Substitutions in a minibinder against a spider retrotransposon gag protein

The target is a retrotransposon gag domain-containing protein from Araneus ventricosus, or possibly one domain of it: MTLPESLQLEPFNAEVETFASYLDQLEMFFETNNVPDDKVPTVITLLLVKTFALLTNLVESVEPKDKSFQELTAILEKQLNPNTLVISERFRFHKLNQTEGESVAEFCIQLKKLSTNCEFGHLLNDSLRDRFVCGLRSETIQKKL

The starting design is a 63-residue minibinder: SDEEYDELFNEIKDDLEENGVELSDRIMSAIESVFNFAKRFGIRDPRIITILVLTGVLAVLLQ

Structure prediction before any mutation:
Amino acid sequence: MTLPESLQLEPFNAEVETFASYLDQLEMFFETNNVPDDKVPTVITLLLVKTFALLTNLVESVEPKDKSFQELTAILEKQLNPNTLVISERFRFHKLNQTEGESVAEFCIQLKKLSTNCEFGHLLNDSLRDRFVCGLRSETIQKKL
Amino acid sequence: SDEEYDELFNEIKDDLEENGVELSDRIMSAIESVFNFAKRFGIRDPRIITILVLTGVLAVLLQ
């Protein structure tokens, strides 16, 4: 039984209940339908993608108190679609080349700037080095490296 | 392990404070509810737990 009952379980609606109450409903749902533990994260992720869409619509119709709300929604958006967003940023990074008229220093700044969203982790310096070498305009400089 | 959950719990609290969220009783209750839920279903992926926490925190801030 694949993702069988996500259509019957509604996304969280902050206007009608607390999140703790919603989690109680999810617990009851998973237990009643004998959802295997290894499928629970997938079901949760699908429900929370829809929940995020509802929450962002509420934010647009209500003025949130401060910048922290905007920052948290940006973080949540990234977490909900990490592979798609991160993969897109990594793709842009791996296609970045020194443009005409751009100094080596300017190119390095652009590489570092784009890398902030790529989540390279401990591979960051290696990724920067490799892209820097591959993206330089002069083949003569590349050959010397 | 309970140590993994405790580390993540503290990391999320620190991240929330860095983003300007006051750790009110309601915010802390939402975080604790998420961690109790995660422990009950063996959810250990930090990304999934963070998504749950952020949803709960945003819900508190809207209510």

The site is mostly helical and hydrophobic. Binder helix 2 lies against target F19, A20, L23, L26, E27, F30, V40 and I44. Helix 3 covers target F12, F19 and L48 and the stretch from F69 to L80, while helix 1 and the following loop meet target L72.

All structures and outcomes here are computed predictions, not laboratory measurements. Each step alters the parent sequence, meaning the best design so far.

Step 1. Problem: What follows from F41Y in binder helix 2 together with L62M in helix 3? Solution: The pair is predicted to weaken binding greatly. In the parent sequence, F41 rests against target E27, F30 and V40, and L62 against target L58 and F69. The variant has no reliable modelled position, and this step cannot separate the added hydroxyl from the more flexible methionine.

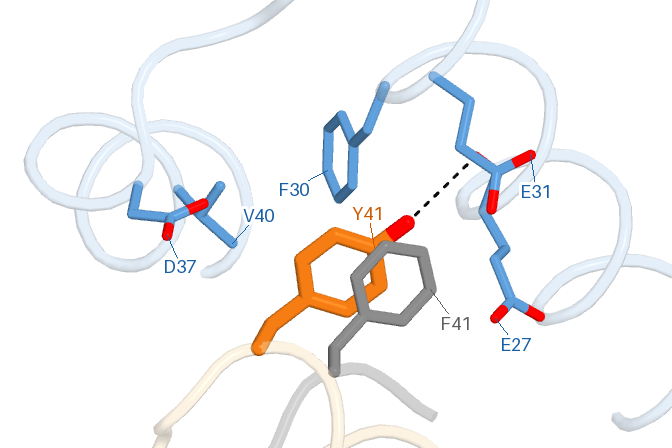
F41Y beside target E27, F30 and V40, with the old side chain gray, the new one orange and target residues blue. Throughout, dashed lines are the polar contacts of just the one model drawn; the text goes by what most predictions agree on, which may be fewer bonds.

Step 2. Problem: How does the binder fare with L54K in helix 3? Solution: Binding is predicted to weaken. L54 lies against target I75 and L76. The lysine's placement is uncertain, but a charge probably suits these nonpolar neighbours poorly.

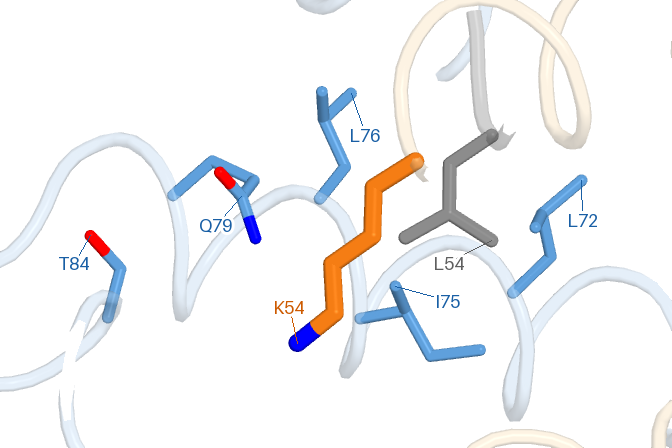
L54K near target L72, I75, L76 and Q79.

Step 3. Problem: What does A59L in binder helix 3 do? Solution: It is predicted to weaken binding sharply. The small alanine touches target F12. Leucine may need more room than is available, though the variant's structure is too uncertain to confirm this.

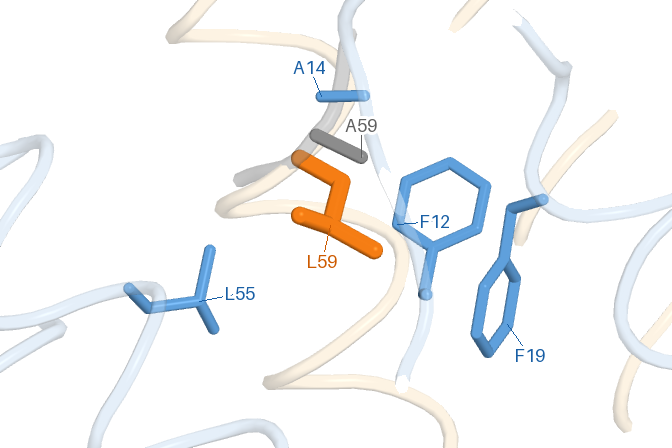
A59L with target F12, A14, F19 and L55.

Step 4. Problem: What happens with F37Y in binder helix 2 and R47T in helix 3? Solution: Much weaker binding is predicted. F37 sits among target L23, L26, E27, F30 and I44, whereas R47 only grazes target Q79 and P82. Burying a hydroxyl at 37 could be costly, but the new contacts are unresolved and neither substitution is tested alone.

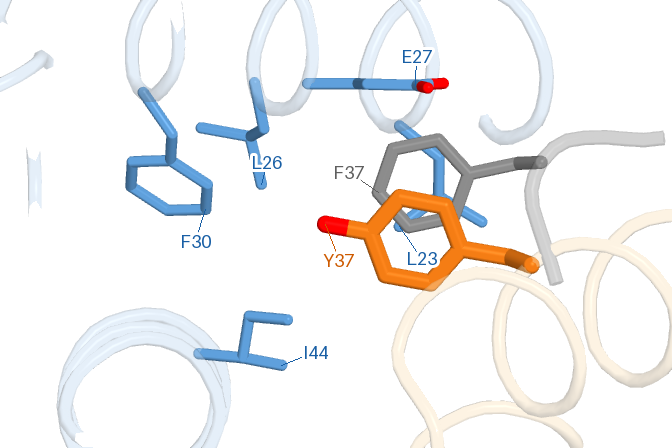
F37Y among target L23, L26, E27, F30 and I44.

Step 5. Problem: Binder helix 3 receives L58V and L62T. What is the effect? Solution: These are predicted to weaken binding substantially. Binder L58 contacts target F69, L72 and T73, and binder L62 meets target L58 and F69. No dependable arrangement emerges for the variant. Both replacements are shorter and beta-branched, so they may lose reach and favor the helix less.

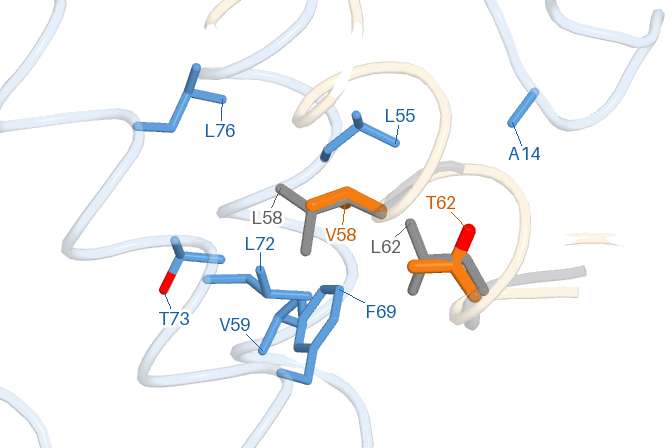
L58V and L62T near target V59, F69, L72 and T73.

Step 6. Problem: How do F37M in binder helix 2 and L54I in helix 3 compare with the parent sequence? Solution: They are predicted to weaken binding. Both stay hydrophobic, so shape may matter where F37 meets the cluster around target L23, or where L54 meets target I75 and L76. The variant cannot be placed well enough to say which.

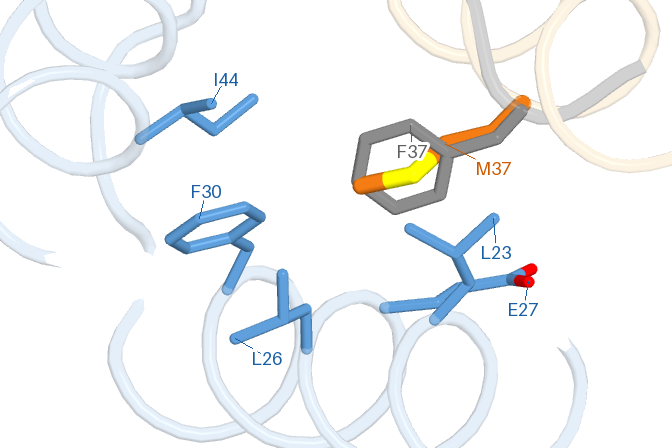
F37M, laid onto the parent's pose, with target L23, L26, F30 and I44.

Step 7. Problem: What does binder F41Y do alone? Solution: Binding is predicted to weaken greatly, so this substitution could suffice to explain step 1. The added hydroxyl may be hard to accommodate where phenylalanine meets target E27, F30 and V40, although the tyrosine's own contacts remain unknown.

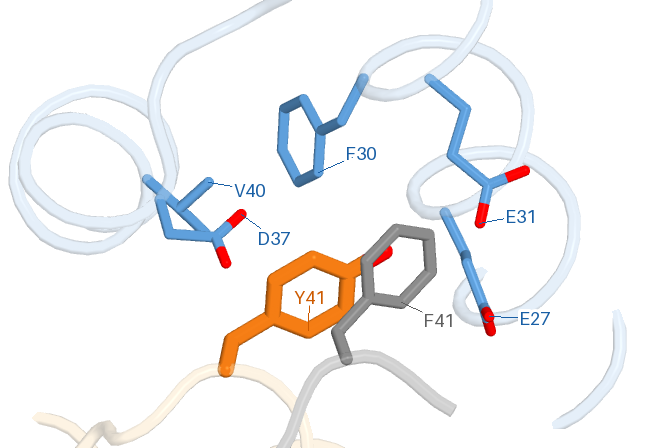
F41Y with target E27, F30, E31, D37 and V40.

Step 8. Problem: What about F41M at the same binder position? Solution: This substitution is predicted to strengthen binding and enters the parent sequence. Methionine keeps the contacts with target E27 and F30, though not V40. Elsewhere, binder I48 gains contact with target P41, and binder F37 loses target F30. A flexible, nonpolar chain may let the surfaces settle together better than either aromatic ring does.

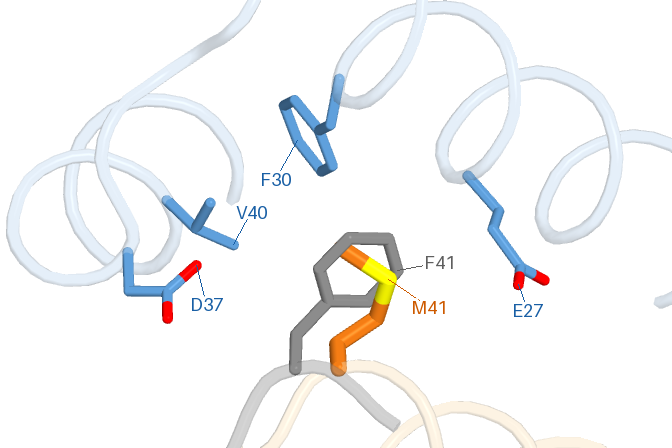
F41M beside target E27, F30, D37 and V40.

Step 9. Problem: What results from A30S in binder helix 2 and I51P in helix 3? Solution: Stronger binding is predicted, and both are carried forward. Binder position 30 has no consistent target contact before or after. I51 touches target L48, L76, Q79 and L80, while proline retains only L80. Binder I43 also loses target V40, and binder R47 loses a hydrogen bond to the backbone of target Q79. These losses do not explain the gain, and neither substitution can be credited alone.

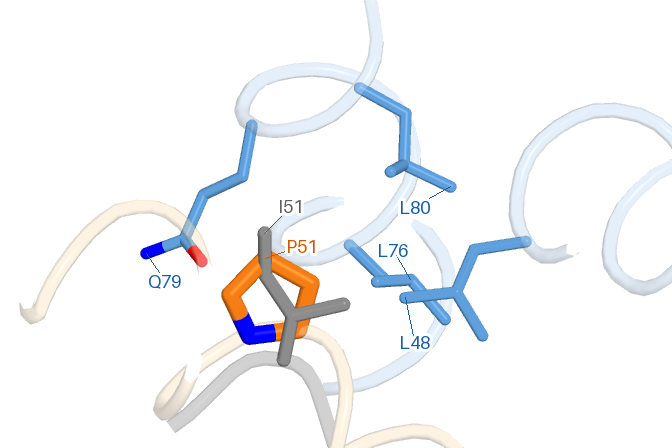
I51P with target L48, L76, Q79 and L80.

Step 10. Problem: How does the binder respond to F37E in helix 2 and L62I in helix 3? Solution: The pair is predicted to weaken binding severely. In the parent sequence, F37 contacts target L23, L26, E27 and I44, and L62 contacts target F69. A carboxylate among hydrophobic residues and beside target E27 is a plausible cause, but the geometry is uncertain and L62I may contribute.

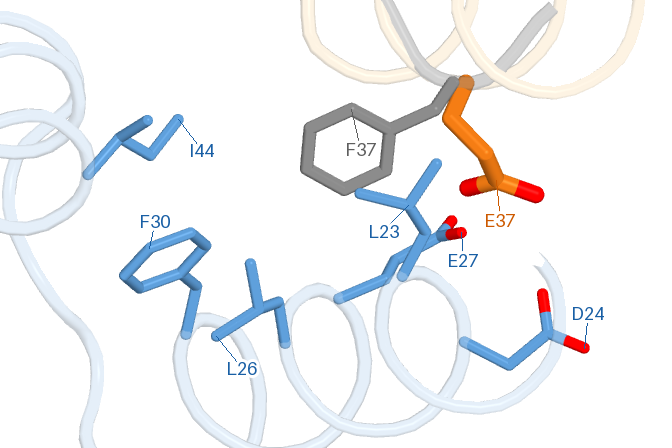
F37E, overlaid on the parent's pose, with target L23, L26, E27 and I44.

Step 11. Problem: What is the effect of F37L in binder helix 2 with L52R in helix 3? Solution: Predicted binding weakens steeply, with no trustworthy placement of the binder. L52 nestles against target F19, I44 and L48, where arginine would probably bury a charge. Leucine at 37 may also fill the space by target L23 and L26 less fully than the ring.

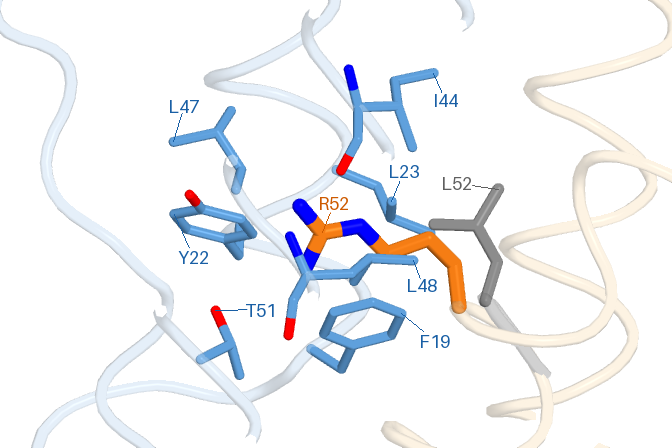
L52R, laid onto the parent's pose, near target F19, L23, I44 and L48.

Step 12. Problem: What does L52Y do in binder helix 3? Solution: It is predicted to weaken binding greatly. Tyrosine keeps leucine's contacts with target F19, I44 and L48, adds L23, and hydrogen bonds to the I44 backbone. Binder I43 gains target I44, and binder P51 gains target L48 and Q79. The added contacts do not account for the decline, though the bulkier ring may strain the fit.

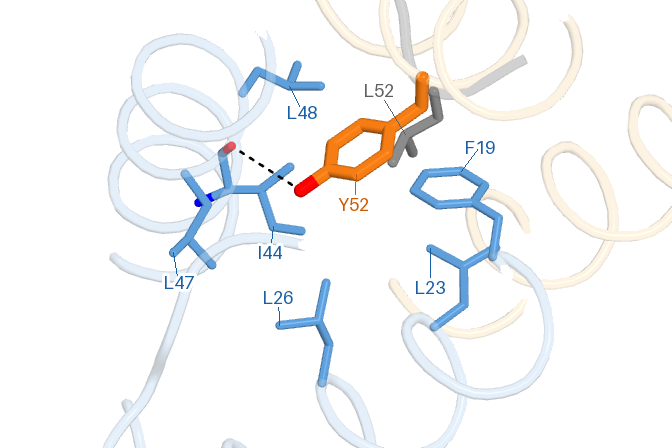
L52Y among target F19, L23, I44 and L48.

Step 13. Problem: What follows from L16G in binder helix 1 and A59V in helix 3? Solution: Far weaker binding is predicted. L16 leans on target L72, and A59 on target F12. Glycine removes a side chain and may loosen its helix, while valine may crowd position 59. The variant's contacts are unresolved, and either could be responsible.

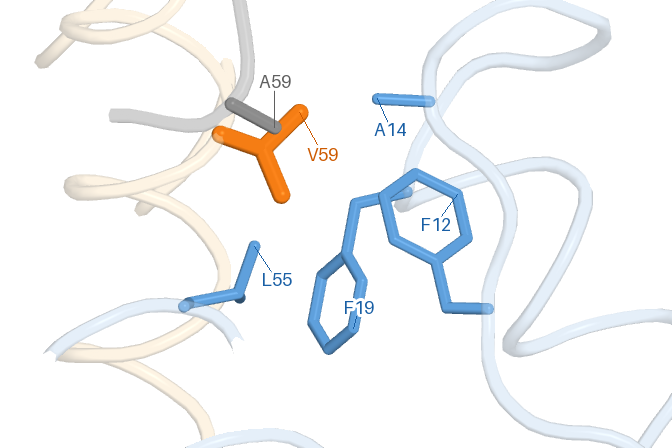
A59V beside target F12, A14, F19 and L55.

Step 14. Problem: How does binder A59L fare in the current parent sequence? Solution: Again it is predicted to weaken binding sharply. Leucine reaches target F19 and L55 as well as F12. Binder N19 and G20 gain backbone hydrogen bonds to target S68, and binder L58 gains target L76, but binder L52 loses target F19. With steps 3 and 13, this suggests that bulk at 59 disturbs the neighbouring fit.

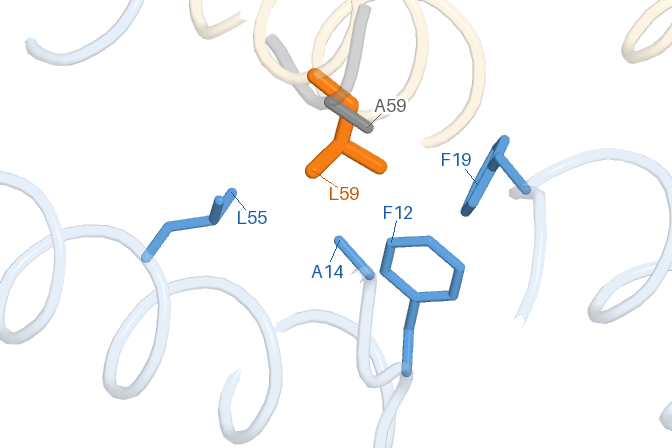
A59L near target F12, A14, F19 and L55.

Step 15. Problem: What happens with R40N in binder helix 2 and T50H in helix 3? Solution: Together they are predicted to strengthen binding, and both join the parent sequence. Asparagine gives up arginine's salt bridges to target D24 and E27 but still touches E27. Histidine keeps threonine's contact with target Q79 and adds a hydrogen bond to it, while binder P51 shifts from target L80 to Q79. The new bond may help, and exposed salt bridges often contribute little, but the two effects are not separated.

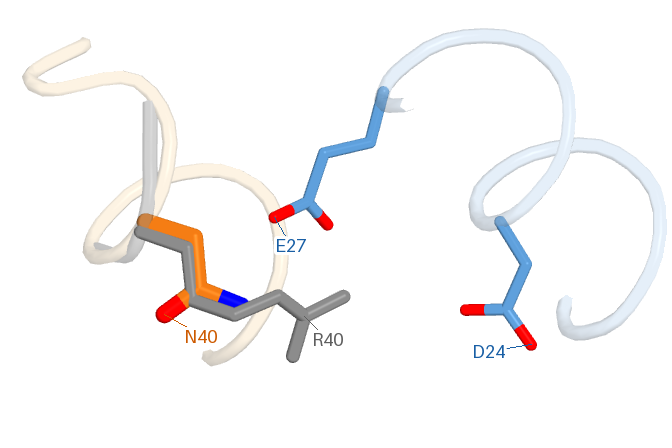
R40N with target D24 and E27.

Step 16. Problem: What does P51Y do in binder helix 3? Solution: Binding is predicted to weaken greatly. Proline touches target Q79, and a large ring may not fit there, although the tyrosine cannot be located reliably.

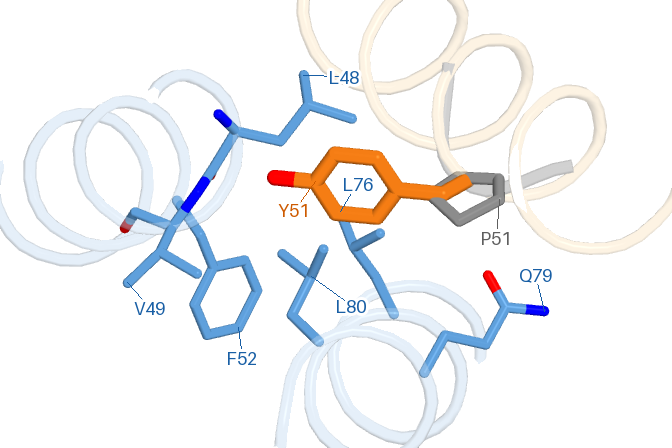
P51Y, overlaid on the parent's pose, near target L48, L76, Q79 and L80.

The best design comes from step 15, carries A30S, R40N, F41M, T50H and I51P, and is predicted to bind far more strongly than the start: SDEEYDELFNEIKDDLEENGVELSDRIMSSIESVFNFAKNMGIRDPRIIHPLVLTGVLAVLLQ

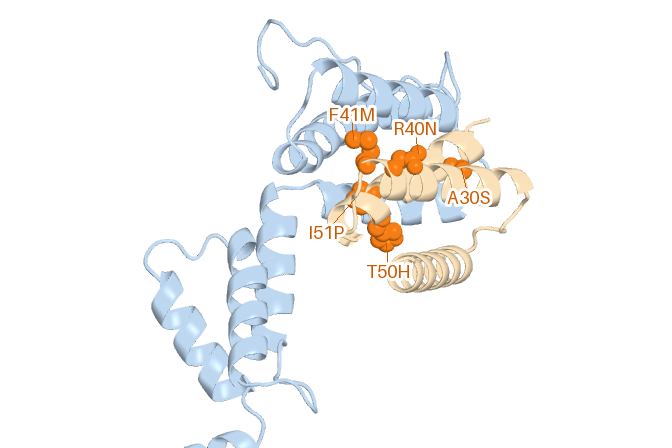
The final complex, with the target pale blue, the binder pale orange and side chains that differ from the start as orange spheres.

The predictions favor a closely fitted hydrophobic face. Binder F37 and L52 cover the patch formed by target F19, L23, I44 and L48, while binder leucines 16, 54, 58 and 62 line the target helix from F69 to L76. At binder position 41, methionine is preferred to phenylalanine and especially tyrosine, and at 59, small alanine suits target F12. Binder H50 and P51 beside target Q79 are favored too, though each arrives with a partner substitution, R40N and A30S respectively. The predictions argue against charges or hydroxyl-bearing rings on the hydrophobic face, and against bulky replacements at binder 51, 52 and 59, even when they add contacts.